The surface this nanobody covered was mostly helical, with a hydrophobic patch lying beside a cluster of arginines and lysines. It belonged to an anti-sigma factor antagonist from Eubacteriales.

Target sequence: MFFCKSFEFILFSRGEKMKISYENSSGSLMIRLIGDVDDNGIIKARQDIDRLLEKERYYEVVFDFSGVSFMDSTGIGMLLGRYKKLEKLSVPMYVTGTNKQVDKVFFTSGIYEIICKLA

Starting nanobody, numbered sequentially rather than by an antibody scheme: EVQLVESGGGLVQPGGSLRLSCAASGRTSIIKIMAWFRQAPGQEREFVAGISRSGDRTLYADSVRGRFTNSRDNSKNTLYLQMNSLRAEDTAVYYCAATVLDFFLGAQEEDVYDYWGQGTLVTVSS

Every structure here was modelled, and every verdict on binding was a prediction drawn from those models, not a measurement. Each mutant was built on the best design so far, called the reference. At the outset, the nanobody met the target through its CDR3 loop.

The first mutant was Leu101Ile/Gln108Glu/Asp114Gly. The binder's Leu101 had rested against target Lys84, Asp114 had formed a salt bridge with that lysine, and Gln108 had grazed target Ser73 and Thr74. Relative to the reference, the substitutions were predicted to strongly disfavor complex formation. No reliable pose emerged, perhaps because glycine left Lys84 without its acidic partner.

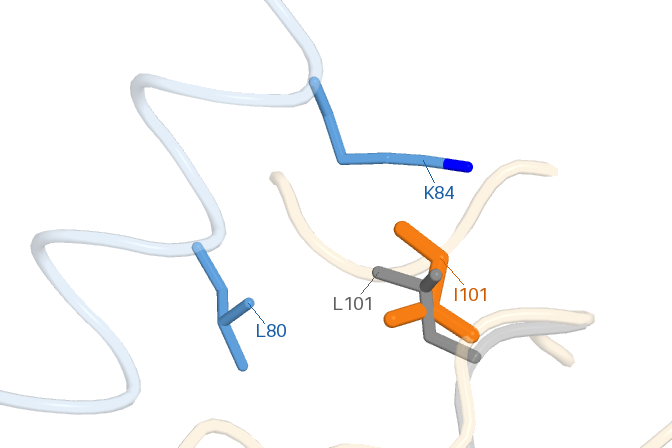
Leu101Ile laid onto the earlier pose, with the old side chain in gray, the new one in orange, and target Leu80 and Lys84 in blue. Dashes in these pictures mark polar contacts in a single prediction; the text counts only contacts that most of the models share.

Next came Phe103Ile/Gln108Glu/Glu109Asp. Phe103 had covered the target's hydrophobic patch of Leu80, Ser109, Gly110, Ile111 and Ile114. Gln108 had only brushed the surface, while Glu109 had paired with target Arg46 and Arg82 and lain against Gly77. Predicted affinity went up, and this mutant became the reference.

Ile103 covered the same patch, and Glu108 made a hydrogen bond to target Ser73. Asp109 gave up Arg82 but kept Arg46 and Gly77, adding a hydrogen bond to the backbone of target Met78. Elsewhere, binder Leu105 reached target Ser109, and binder Asp111 lost its packing against target Gly81 and Lys85 but escaped the like charge of target Asp50. Better polar pairing may explain the gain, though no single substitution could be credited.

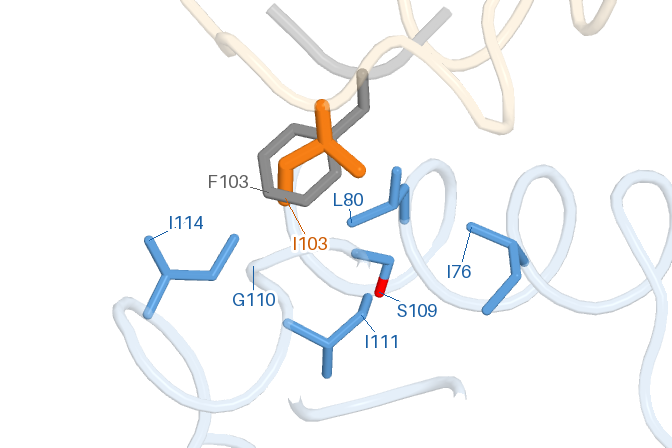
Phe103Ile with target Ile76, Leu80, Ser109, Gly110, Ile111 and Ile114.

Thr99Asp/Ile103Val/Asp109Phe changed a threonine that had skimmed target Lys84, the isoleucine on the hydrophobic patch, and the aspartate facing target Arg46. Carrying these substitutions, the binder was expected to interact far more weakly than the reference. The model gave no trustworthy placement. Phenylalanine could replace neither the salt bridge nor the hydrogen bonding of aspartate, and valine may have underfilled the patch.

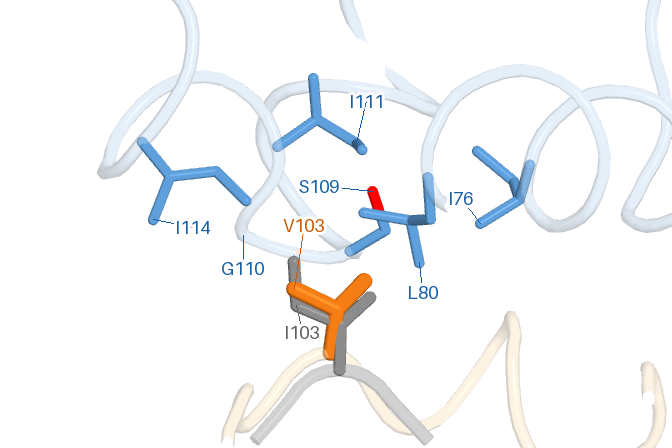
Ile103Val with target Ile76, Leu80, Ile111 and Ile114.

In Thr99Ser/Gly106Glu/Asp111Thr, the original Thr99 had lain near target Lys84, Gly106 had lightly touched target Ser73, Ile76 and Gly77, and Asp111 had paired with target Arg82. This mutant was computed to be a far worse binder than the reference. Its contacts could not be established, but glutamate may have crowded the helix while threonine gave up a salt bridge.

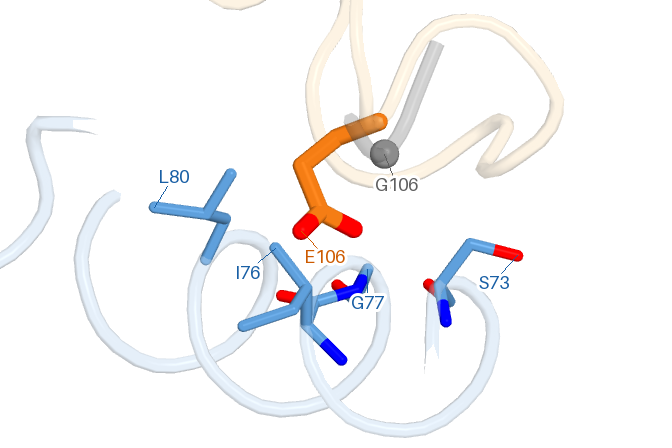
Gly106Glu laid onto the earlier pose, with target Ser73, Ile76, Gly77 and Leu80.

Leu101Glu/Val112Phe/Asp114Glu altered the leucine and aspartate that had engaged target Lys84, along with the valine resting on target Leu80. What happened to predicted binding was a steep fall, with no dependable pose. An extra acid near a lysine might look attractive, but lost leucine packing or a bulky ring at 112 could have outweighed it.

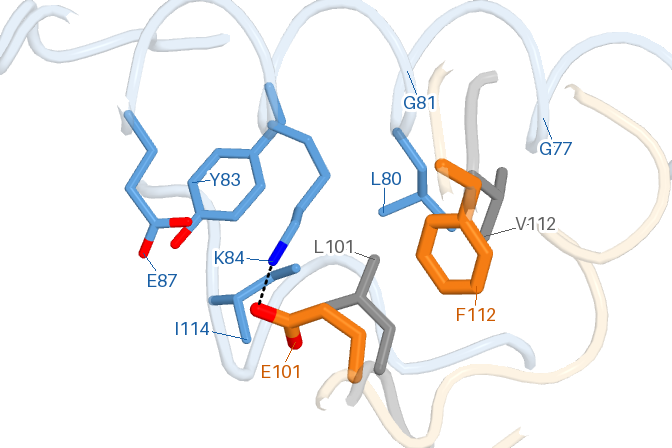
Leu101Glu and Val112Phe with target Leu80, Tyr83, Lys84 and Glu87.

Leu101Tyr/Glu108Thr/Asp111Trp replaced the binder's partners for target Lys84, Ser73 and Arg82, respectively. Compared with the reference, the combination seemed in the model to heavily disfavor complex formation. The binding geometry was unresolved. Plausibly, the large aromatic rings fitted poorly, and removing two acids weakened attraction to a positively charged surface.

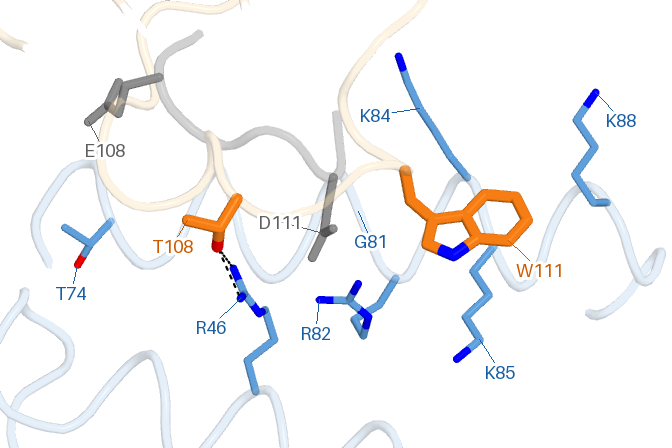
Asp111Trp and Glu108Thr with target Arg46, Thr74, Arg82 and Lys85.

Then came Leu105Lys/Gly106Phe/Val112Gly. Leu105 had leaned on target Ser73, Ile76 and Ser109, Gly106 had passed close to the helix, and Val112 had met target Leu80. Predicted affinity dropped sharply, and no convincing complex was found. Lysine brought positive charge toward an already basic face, phenylalanine probably lacked room, and glycine offered Leu80 no side chain.

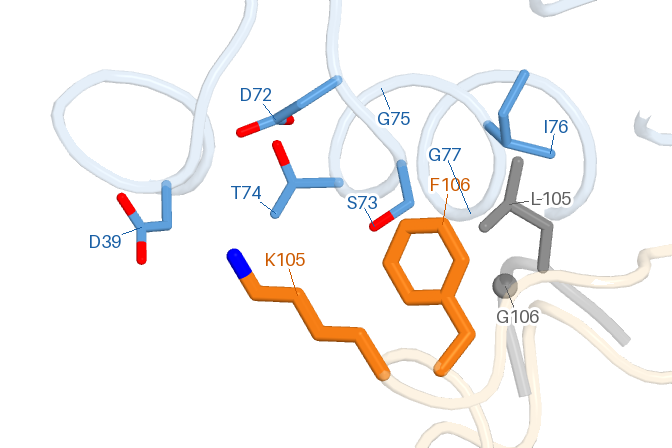
Gly106Phe and Leu105Lys with target Asp72, Ser73, Ile76 and Gly77.

Val100Ala/Leu101Gly/Asp111Tyr changed a valine that had grazed target Lys84, the leucine lying against it, and the acid paired with target Arg82. With these substitutions, the modelled interaction was much weaker than that of the reference. The pose was uncertain, but a lost salt bridge and a floppier loop with less packing were reasonable suspects.

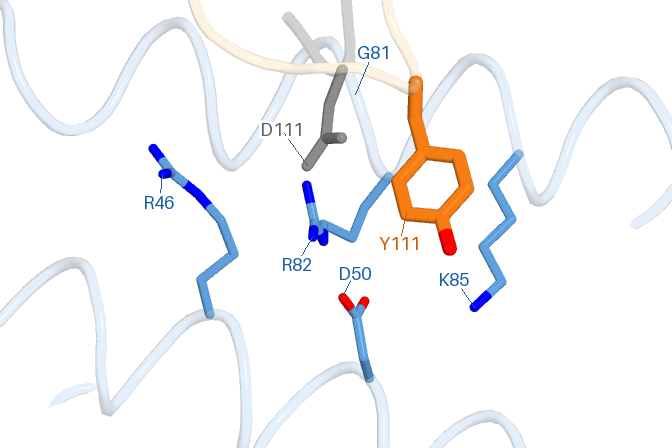
Asp111Tyr with target Arg46, Asp50, Gly81, Arg82 and Lys85.

Ile103Phe/Leu105Gly/Glu108Lys involved the isoleucine on the hydrophobic patch, the leucine beside target Ile76, and the glutamate bonded to target Ser73. The mutant was predicted to be a much worse binder than the reference and could not be placed reliably. Phe103 had been accommodated in the starting design, so suspicion fell more on the charge reversal at 108 or the flexible glycine at 105.

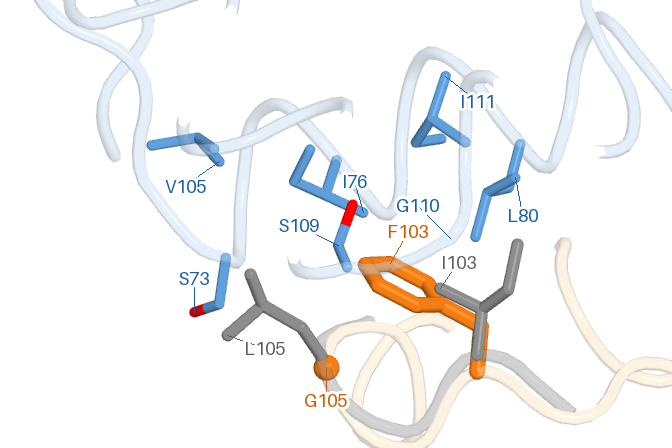
Ile103Phe and Leu105Gly laid onto the earlier pose, with target Ser73, Ile76, Leu80 and Ile111.

Leu105Ile/Gly106Ala/Asp114Leu changed the two neighbors near target Ser73 and Ile76, plus the aspartate paired with target Lys84. Computed binding went down a long way, leaving no clear pose to inspect. Leucine could not sustain the salt bridge, and even an added methyl group at 106 may have disturbed the loop's close approach.

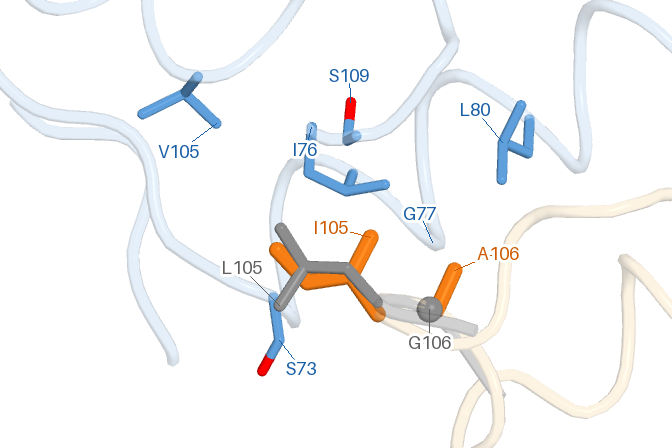
Leu105Ile and Gly106Ala laid onto the earlier pose, with target Ser73, Ile76, Gly77 and Ser109.

In Asp56Ser/Val100Asn/Leu105Ser, Asp56 of CDR2 had made no lasting contact, Val100 had brushed target Lys84, and Leu105 had rested on target Ser73, Ile76 and Ser109. Relative to the reference, the substitutions were predicted to favor complex formation, and all three were carried forward.

Asn100 formed a hydrogen bond to Lys84, while the smaller Ser105 kept its contact with Ile76. An amide oxygen suits a lysine's charged tip, so turning a glancing contact into a polar one may have helped. Position 105 evidently did not need a large hydrophobic side chain in this setting.

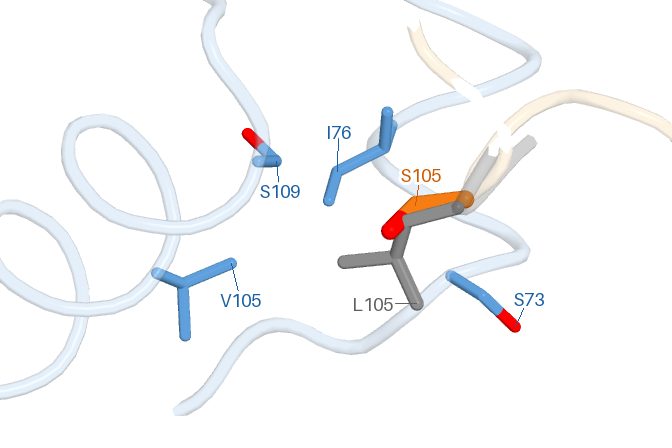
Leu105Ser with target Ser73, Ile76, Val105 and Ser109.

Leu101Asp/Ile103Ser/Asp109Ser followed. In the new reference, Leu101 had touched target Leu80 as well as Lys84, Ile103 had filled the patch, and Asp109 had held target Arg46 and the Met78 backbone. Predicted affinity fell steeply, without a credible pose. Polar side chains were probably poor partners for the hydrophobic surface, and the charge facing Arg46 was gone too.

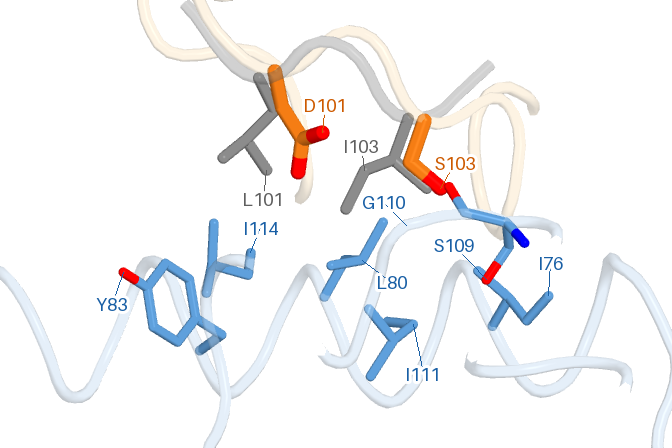
Ile103Ser and Leu101Asp laid onto the earlier pose, with target Leu80, Tyr83, Ile111 and Ile114.

Leu101Val/Ile103Asp/Ser105Val changed the same leucine and isoleucine around target Leu80, together with the serine against target Ile76. Carrying this set, the binder formed a far weaker predicted interaction than the reference. Its contacts remained uncertain, though burying a charge in the hydrophobic patch would likely have been costly.

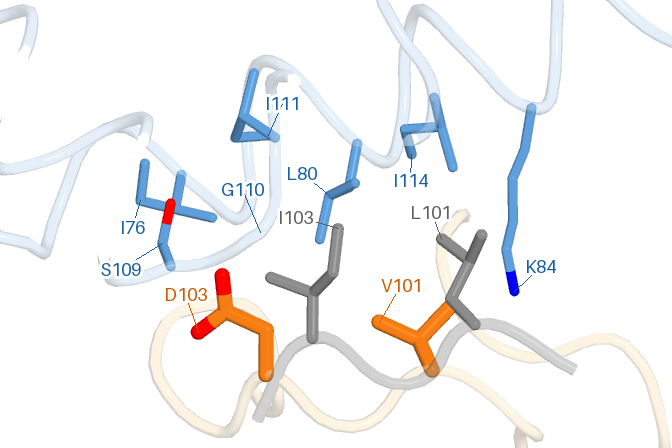
Ile103Asp and Leu101Val with target Leu80, Lys84, Ile111 and Ile114.

Lys32Glu/Ser52Asn/Asp102Lys spanned CDR1, CDR2 and CDR3, at positions that had made no consistent contact with the target. The mutant was computed to be a better binder than the reference and took its place.

None of the new side chains engaged the target steadily either. However, binder Leu101 gained packing against target Tyr83, and Glu108 regained its hydrogen bond to target Ser73, which had lapsed in the previous reference. An indirect effect on loop shape was possible, but the contacts did not reveal the cause.

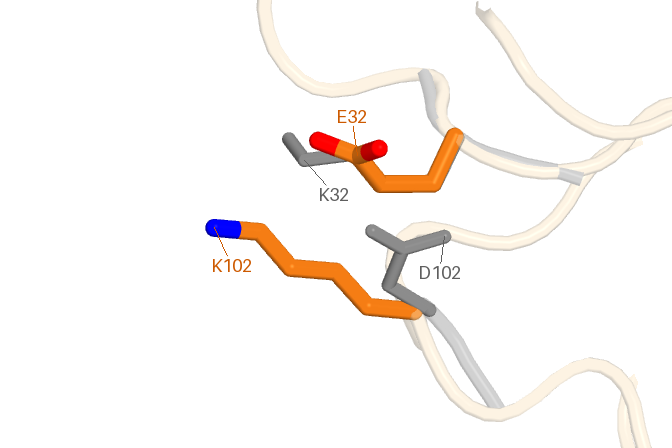
Asp102Lys and Lys32Glu, with no target residue close enough to be drawn.

Asp109Ile/Asp111Ser/Asp114Ser replaced the binder's salt-bridge partners for target Arg46, Arg82 and Lys84. Predicted binding went down sharply, and the model settled on no reliable arrangement. The likeliest reason was that the loop had lost much of the negative charge matching this surface.

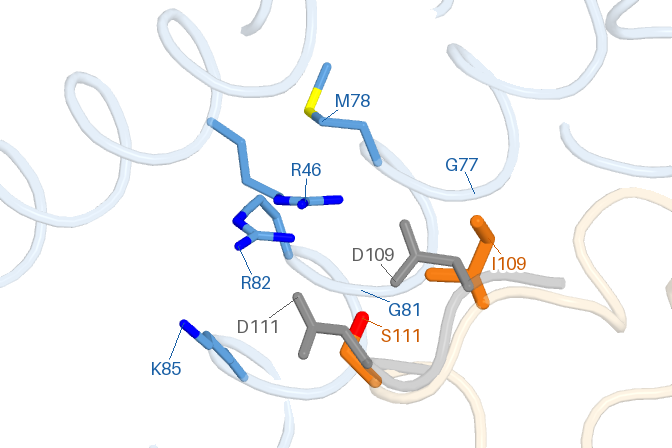
Asp111Ser and Asp109Ile with target Arg46, Met78, Arg82 and Lys85.

The best design overall therefore carried Lys32Glu/Ser52Asn/Asp56Ser/Val100Asn/Asp102Lys/Phe103Ile/Leu105Ser/Gln108Glu/Glu109Asp. It was predicted to bind far better than the starting nanobody, with a confidently modelled interface.

Final sequence: EVQLVESGGGLVQPGGSLRLSCAASGRTSIIEIMAWFRQAPGQEREFVAGINRSGSRTLYADSVRGRFTNSRDNSKNTLYLQMNSLRAEDTAVYYCAATNLKIFSGAEDEDVYDYWGQGTLVTVSS

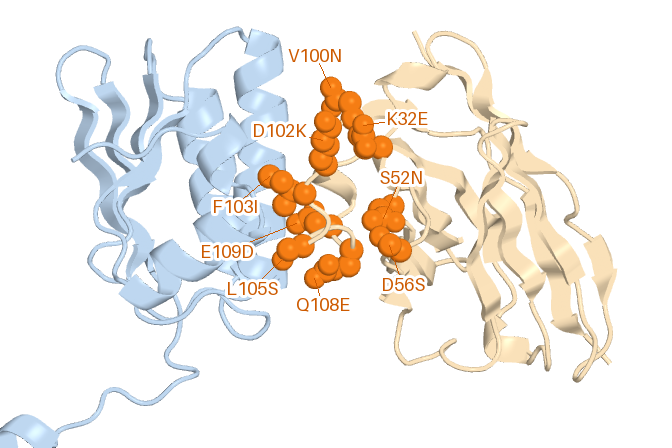
The whole final complex, with the target in pale blue, the binder in pale orange, and side chains that differ from the start as orange spheres.

Against this target, the predictions favored a CDR3 that combined hydrophobic packing with well-placed acids. Binder Ile103 covered the hydrophobic patch, with Leu101 and Val112 joining it around target Leu80. Aspartates at binder positions 109, 111 and 114 met target Arg46, Arg82 and Lys84. Around these, the favored design placed hydrogen-bond acceptors at 100 and 108, facing target Lys84 and Ser73, a small serine at 105, and glycine at 106, where the loop ran close to the helix.

The predictions disfavored mutants that removed those acids, put polar residues at 101 or 103, added a side chain at 106, or greatly resized 112. Even conservative replacements of Leu101 appeared only in mutants predicted to be far weaker. Because substitutions always came in threes, these preferences were better supported as a pattern than as rules for any single position.